# Designing a minibinder for a Bet v 1 family protein

The target is a Bet v I/major latex protein domain-containing protein from Pentapetalae, a group of flowering plants. The site spans its N-terminal strand, its long C-terminal helix and neighboring helices, strands and loops.

Target sequence: MGVITCETNTISSIPPAKLFKASVLDADILIPKILPQAIKNVEILHGDGGVGTIKLITFGDGSQFKNMKQRVDGVDKENYTYNYTIIEGDALMDVLESISYNIKIEPYENGGSICKKTSTYHTKGDVQIKEEDIKAGKEKAIGLFKAIEAYLLANPDAY

Starting 81-residue binder: MPFQQTTIRDDDDDGDTRTYTVYVYYDGDTLTFDIYDDDDDDDDRVRVYSFKFSIKVFPLLFLFFLFNFYFEMFVLKLIKN

Predicted starting complex, target first:
């Protein structure tokens, strides 16, 4: 019965239209191509990519999760906004009812972009973040980055 | 200037709020993560953790995707315990 909210601002030198195209419109094909150890496949179960589309996301071999279902809640190509919700999957870990996302890409300095992402984790109970969990999360995160780095060094033509 | 800044807010049923801020810096060679606990009664932030590692092989767009995926897995790990 709690809410965890993450607000993430990411700065990029990529112009807004190009970043939105790559990170939202083409992401289903692009992410499995460049990060297959993280996301193995994205399959549309229903819809055409617009509002109401249901996607099955299959995690790669580097993930502790198998899959999840994503629902598209909004796409605004003129204002570079994208809303979606994780509605099913073992990534919800029986402690989350859902995860909702709002992404907005805006112009930033020197022709670049700032990507504003709000992630809302709807918890089934009282979930608290503890300092020891931050340390454990850090160790896991470093391991994932190093695995991906090793893959890219061994496969220089992958992207 | 940080490549990415994330604020994580954990609101419980009693109205208590725990807040952490994560700054990520990338200078073309090294990713640096600075994590702060902002929910102390003190005006000054307390850095809980800092870590860094070298990543040299990425186009900017690839780094954007990589970091967003990694950060999501980090948040899920925090939720799981």
């Amino acid at each position: 019965m709690g809410v965890i909210t993450c607000e993430t601002n990411t700065i990029s030198s990529i112009p807004p239209a190009k970043l939105f195209k790559a990170s939202v419109l083409d992401a289903d094909i692009l992410i499995p191509k460049i990060l297959p150890q993280a996301i193995k496949n994205v399959e549309i179960l229903h819809g055409d990519g617009g509002v109401g589309t249901i996607k099955l996301i299959t995690f790669g071999d580097g993930s502790q999760f198998k899959n999840m279902k994503q629902r598209v809640d909004g796409v605004d190509k003129e204002n570079y906004t994208y809303n979606y919700t994780i509605i099913e999957g073992d990534a919800l870990m029986d402690v989350l009812e859902s995860i909702s996302y709002n992404i907005k890409i805006e112009p930033y300095e020197n022709g670049g972009s700032i990507c504003k992402k709000t992630s809302t984790y709807h918890t089934k109970g009282d979930v608290q973040i503890k300092e020891e969990d931050i340390k454990a999360g850090k160790e896991k995160a470093i391991g994932l980055f190093k695995a991906i780095e090793a893959y890219l060094l061994a496969n220089p033509d992958a992207y | 200037m940080p490549f990415q800044q994330t604020t994580i807010r954990d609101d419980d049923d009693d109205g208590d709020t725990r807040t952490y801020t994560v700054y990520v810096y990338y200078d073309g060679d090294t990713l640096t993560f600075d994590i702060y606990d902002d929910d102390d009664d003190d005006d000054d932030r307390v850095r809980v953790y800092s870590f860094k590692f070298s990543i040299k092989v990425f186009p900017l767009l690839f780094l954007f995707f990589l970091f967003n995926f990694y950060f999501e897995m980090f948040v899920l790990k925090l939720i799981k315990n």

All structures and binding changes here are computed, not measured. The binder starts with its first strand paired to the target's, its helix against a largely hydrophobic surface, and its sheet over the target's C-terminal helix. Every change is made in the binder, and each mutant is compared with the current lead, initially the starting design.

## p.Gln5Lys/p.Val48Ile/p.Tyr70Phe

In summary, this mutant is a predicted improvement and becomes the current lead. Lys5 keeps the backbone hydrogen bond to target Asn9. Val48 only grazes target Glu131, whereas the larger Ile48 rests on Glu131 and Ile134. Without its hydroxyl, helix residue 70 trades target Leu144 for Ala141 and keeps Phe145. Better nonpolar packing may explain the gain, but no single change can be credited.

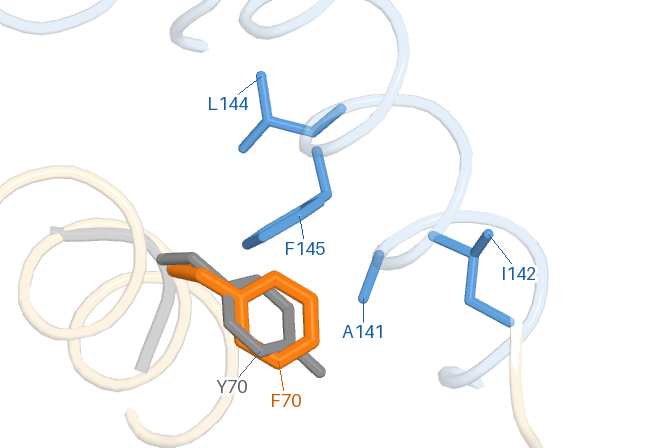
Binder p.Tyr70Phe near target Ala141, Leu144 and Phe145, with the old side chain gray, the new one orange and target residues blue. In every panel, a dashed line is a polar contact in that particular model; the text follows the consensus of the predictions, so the two can differ.

## p.Asp13Gly/p.Leu66Ala

Our model estimates that this pair boosts binding, so it is carried forward. Loop residue 13 gives up its contact with target Met1 but also removes a negative charge near target Asp126. In the helix, Leu66 lies against target Leu35, Phe145 and Ile148, while Ala66 just brushes Leu35 and Ala38. The binder shifts, bringing its Val57 and Pro59 onto target Leu153 and Leu152. Less repulsion or a better seating could be responsible.

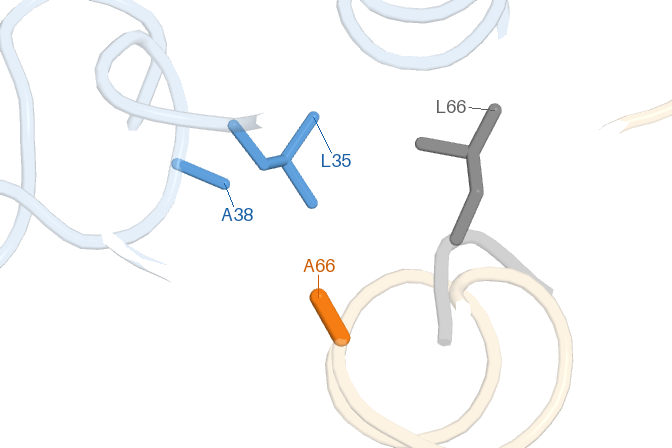
Binder p.Leu66Ala beside target Leu35 and Ala38, with the old binder overlaid on the new pose.

## p.Thr6Ser/p.Phe62Leu/p.Lys80Ala

This mutant is expected to weaken binding and is set aside. Ser6 preserves the hydrogen bond to target Thr8. Helix residue 62 moves from target Ile148 to Ile34, Leu35 and Leu152, and residue 80 from target Ile129 to Met93. As the binder shifts, its Val57 and Pro59 leave target Leu152, which may offset the new packing.

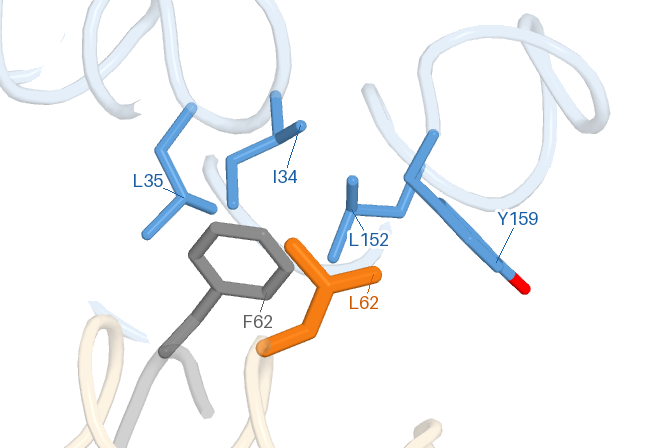
Binder p.Phe62Leu among target Ile34, Leu35, Leu152 and Tyr159, with the old binder overlaid on the new pose.

## p.Phe53Arg/p.Phe62Glu

Here the prediction is greatly reduced binding, and the current lead stays. Strand residue Phe53 covers target Ile142 and Phe145, but arginine finds no lasting partner. Glu62 leaves target Ile148 for Ile34 and Tyr159, hydrogen bonding to the latter's backbone. Binder residues 54 to 56 also lose contacts with the target helix. Charged groups are probably poor substitutes for rings on these nonpolar surfaces.

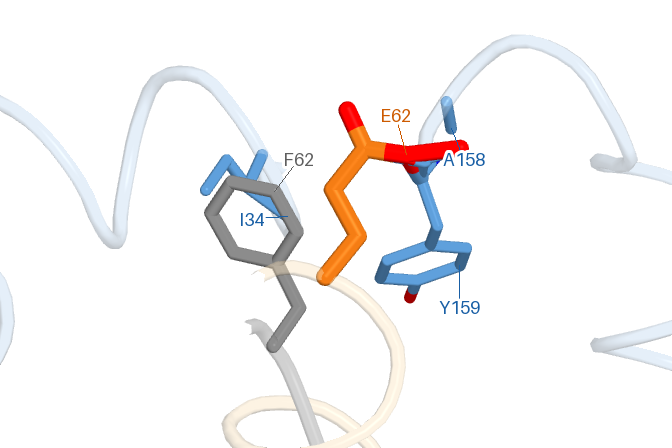
Binder p.Phe62Glu near target Ile34, Ala158 and Tyr159, with the old binder overlaid on the new pose.

## p.Met73Glu

The computed result is weaker binding, so methionine stays. From the binder helix, Met73 touches target Phe65 and Tyr121. Glutamate keeps Phe65 and hydrogen bonds to target Ser63, but loses Tyr121, while binder Phe69 and Phe70 shed hydrophobic contacts. The new bond probably cannot repay the cost of stripping water from a carboxylate.

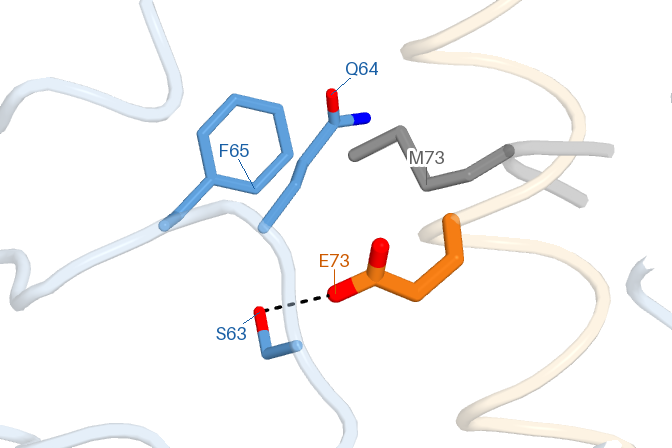
Binder p.Met73Glu beside target Ser63, Gln64 and Phe65, with the old binder overlaid on the new pose.

## p.Gly13Asn/p.Leu61Met

The modelled effect on binding is detrimental, and neither change is kept. Asn13 only skims target Met1 and Asp126, where glycine has no stable contact. Helix residue 61 retains target Ala22 and exchanges Tyr159 for Ile14 and Leu19. The binder moves, and its Phe69 and Phe70 lose some packing, perhaps the source of the setback.

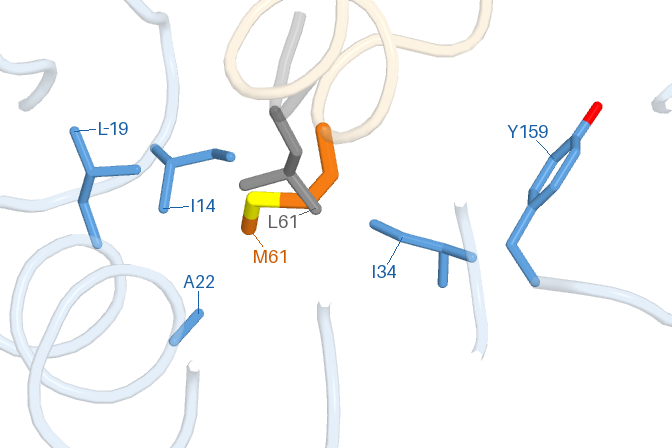
Binder p.Leu61Met among target Ile14, Leu19, Ala22 and Tyr159.

## p.Ile55Thr/p.Phe69Tyr

This pair amounts to a large predicted setback and is dropped. Loop residue Ile55 rests on target Phe145 and Glu149, but the smaller, polar threonine holds neither. Helix residue Phe69 nestles among target Phe59, Phe65, Met68 and Ala91, while tyrosine, in a shifted complex, reaches only Ala38. Both changes bring a hydroxyl to a largely nonpolar contact, and either could be costly.

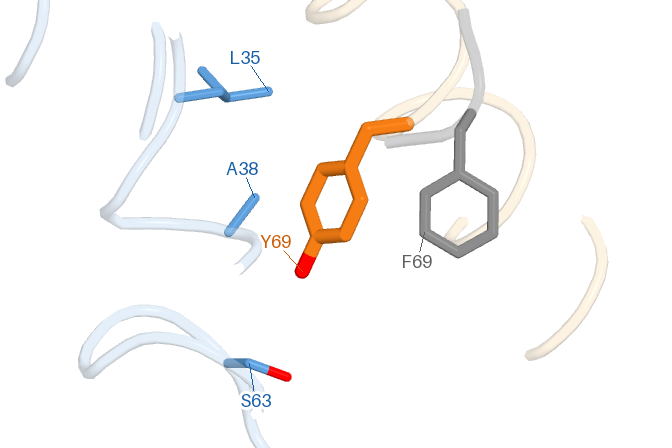
Binder p.Phe69Tyr near target Leu35, Ala38 and Ser63, with the old binder overlaid on the new pose.

## p.Gln4Ala

The model estimates that this change diminishes binding, so glutamine remains. On the paired strand, Gln4 lies across target Thr8 and Thr10 and hydrogen bonds to Thr10. Alanine keeps only a nonpolar touch on Thr10. This suggests that side chains reinforce the backbone pairing.

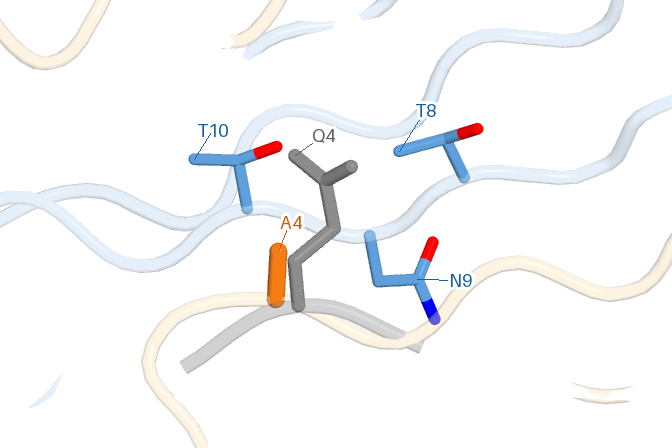
Binder p.Gln4Ala opposite target Thr8, Asn9 and Thr10.

## p.Phe3Asp/p.Tyr49Gln

This mutant is expected to weaken binding severely and is discarded. In the current lead, Phe3 leans on target Thr10 and pairs with the backbone of Ile11, while Tyr49 grazes target Lys138. The mutant cannot be placed reliably, so its contacts are unknown. Aspartate favors strands poorly and might fray the pairing, although that is conjecture.

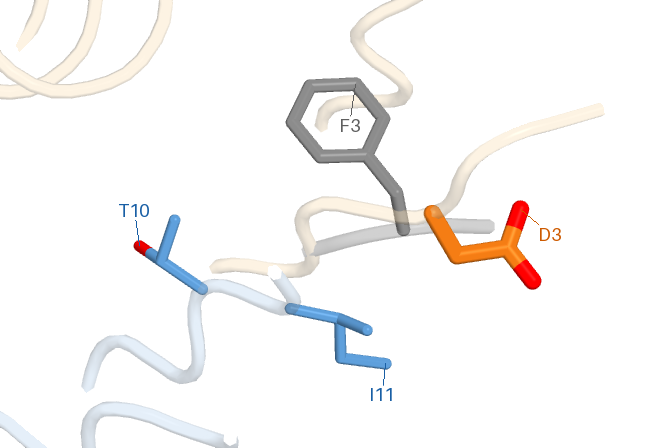
Binder p.Phe3Asp with target Thr10 and Ile11.

## p.Phe70Val/p.Lys77Thr/p.Lys80Ile

The prediction for these helix changes is reduced binding, leaving the current lead in place. Phe70 by now spans target Ala38, Phe59, Ser63, Phe65 and Leu144, of which valine retains only Leu144. Residue 77 turns a faint contact with target Gln64 into a hydrogen bond, and residue 80 moves from target Ile129 to Met93 as the binder shifts. Losing the broad ring is a plausible cause.

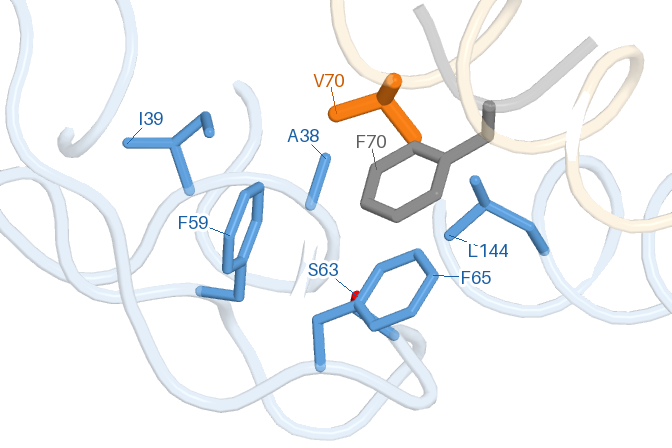
Binder p.Phe70Val among target Ala38, Phe59, Ser63, Phe65 and Leu144.

## p.Phe67Tyr

Binding is computed to be weaker, and the change is not kept. Either ring sits against target Phe145, and the added hydroxyl gains no hydrogen bond to the target. Nearby, binder Phe69 loses target Met68 and binder Met73 loses target Phe65. This helix position may prefer a wholly nonpolar side chain.

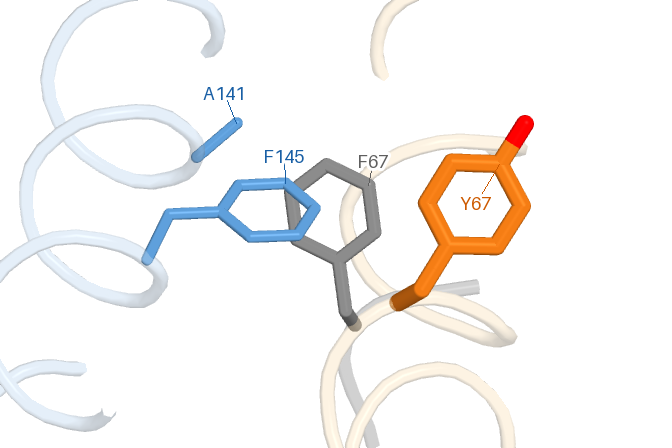
Binder p.Phe67Tyr beside target Ala141 and Phe145.

## p.Phe58Met

The predicted effect is favorable, making this mutant the current lead. Loop residue 58 moves from target Phe145 to Ile148. The binder resettles, losing some contacts but restoring those of its Asp10 and Tyr20 with target Ile129. Flexible methionine may permit a better fit, though similar Ile129 contacts also appear in mutants predicted to bind less well.

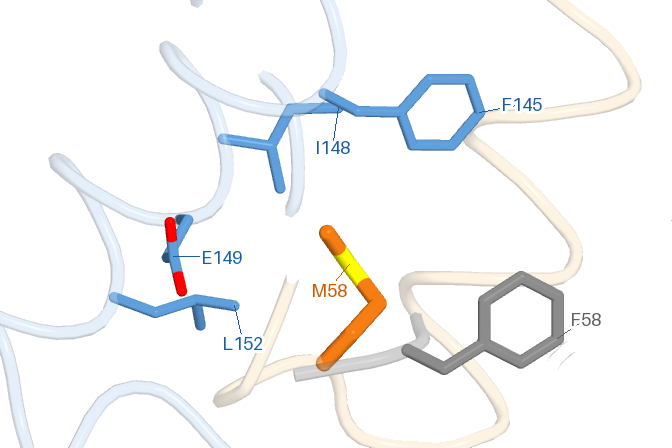
Binder p.Phe58Met near target Phe145, Ile148, Glu149 and Leu152.

## p.Asp12Tyr/p.Phe67Leu

Overall, this pair is a predicted improvement and is carried forward. Asp12 scarcely reaches target Met1, whereas tyrosine lies against target Gln128 and removes an acid near the loop bearing target Asp126. Leu67 keeps target Phe145, so that contact needs no ring. Binder Asn81 also gains a hydrogen bond to target Asp133. The two changes' contributions cannot be separated.

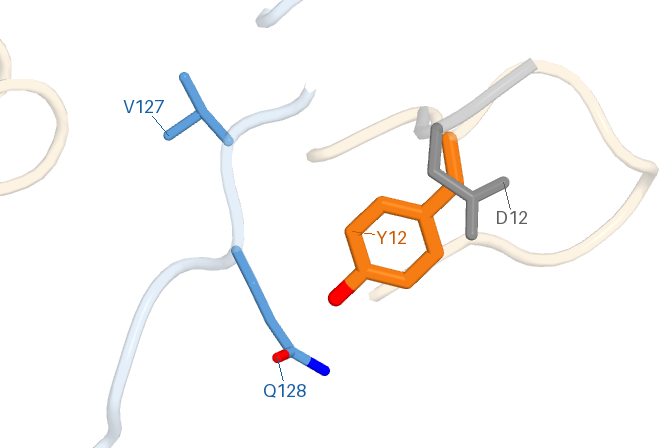
Binder p.Asp12Tyr beside target Val127 and Gln128.

## p.Thr6Ser/p.Thr30Glu/p.Phe53Arg

Our model estimates sharply diminished binding, so the current lead stands. Ser6 still hydrogen bonds to target Thr8, and strand residue 30 makes no lasting target contact in either form. Arg53 keeps target Phe145 but loses Ile142 and brings its positive charge near target Lys146, making it the likeliest cause.

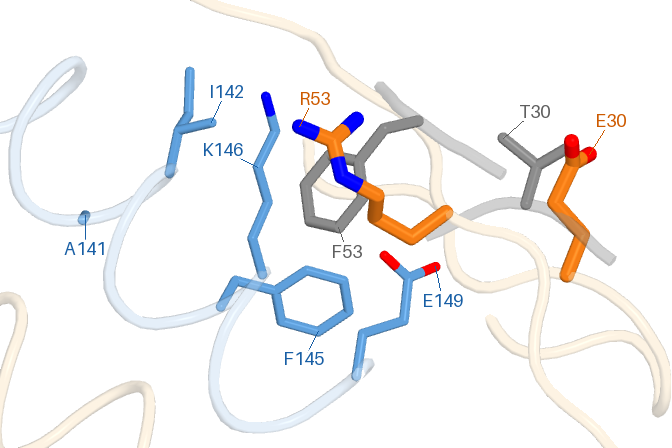
Binder p.Phe53Arg and p.Thr30Glu with target Ile142, Phe145 and Lys146.

## p.Phe53Arg/p.Pro59Ser

This pair is expected to weaken binding greatly and is also left behind. Loop residue 59 touches target Tyr159 as either proline or serine. Arg53 abandons target Ile142 and Phe145 for Leu153 and a salt bridge with Glu149. Arginine here is never tested alone, but every mutant carrying it fares much worse, suggesting that even a salt bridge cannot replace the ring's packing.

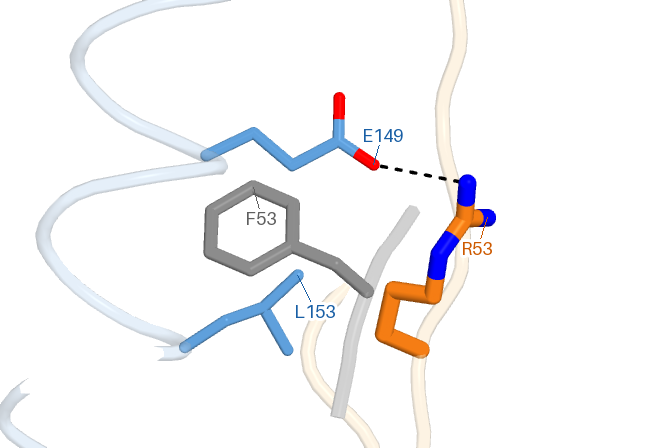
Binder p.Phe53Arg near target Glu149 and Leu153, with the old binder overlaid on the new pose.

## p.Lys5Gln/p.Lys56Glu

The prediction is much reduced binding, and neither change is adopted. Residue 5 reverts to glutamine with its backbone bond to target Asn9 intact. Loop residue 56 loses its backbone hydrogen bond to target Glu149. Repulsion between the two glutamates could explain this, although the reversion may contribute.

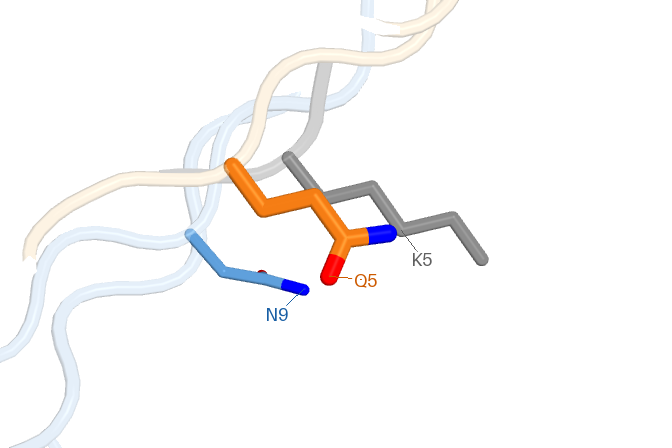
Binder p.Lys5Gln opposite target Asn9.

## The resulting design

The best design carries p.Gln5Lys/p.Asp12Tyr/p.Asp13Gly/p.Val48Ile/p.Phe58Met/p.Leu66Ala/p.Phe67Leu/p.Tyr70Phe. It is predicted to bind far better than the starting design, with a confidently modelled interface.

Final sequence: MPFQKTTIRDDYGDGDTRTYTVYVYYDGDTLTFDIYDDDDDDDDRVRIYSFKFSIKVMPLLFLFFALNFFFEMFVLKLIKN

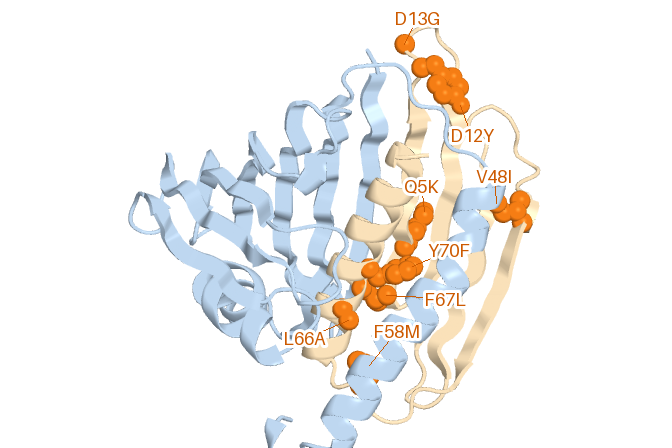
The final complex, with the target pale blue, the binder pale orange and the changed side chains as orange spheres.

## What this target wants from a binder

The predictions favor a strand, binder residues 3 to 11, paired with the target's N-terminal strand, with Phe3 and a hydrogen-bonding Gln4 at target Thr10. In the adjoining loop, they favor uncharged residues at 12 and 13, as in Tyr12 and Gly13.

Along the target's C-terminal helix, they favor nonpolar cover from binder Phe53, Ile55 and Met58, with Lys56 near target Glu149. In the binder helix, they favor phenylalanine at 62, 69 and 70, methionine at 73 and leucine at 67, with room for a small alanine at 66. Many of these preferences come from combined changes and remain tentative.

The predictions argue against charges at 53, 62 or 73, an acid at 3 or 56, and hydroxyls at 55, 67 or 69. In these mutants, a new hydrogen bond or salt bridge does not make up for lost hydrophobic packing.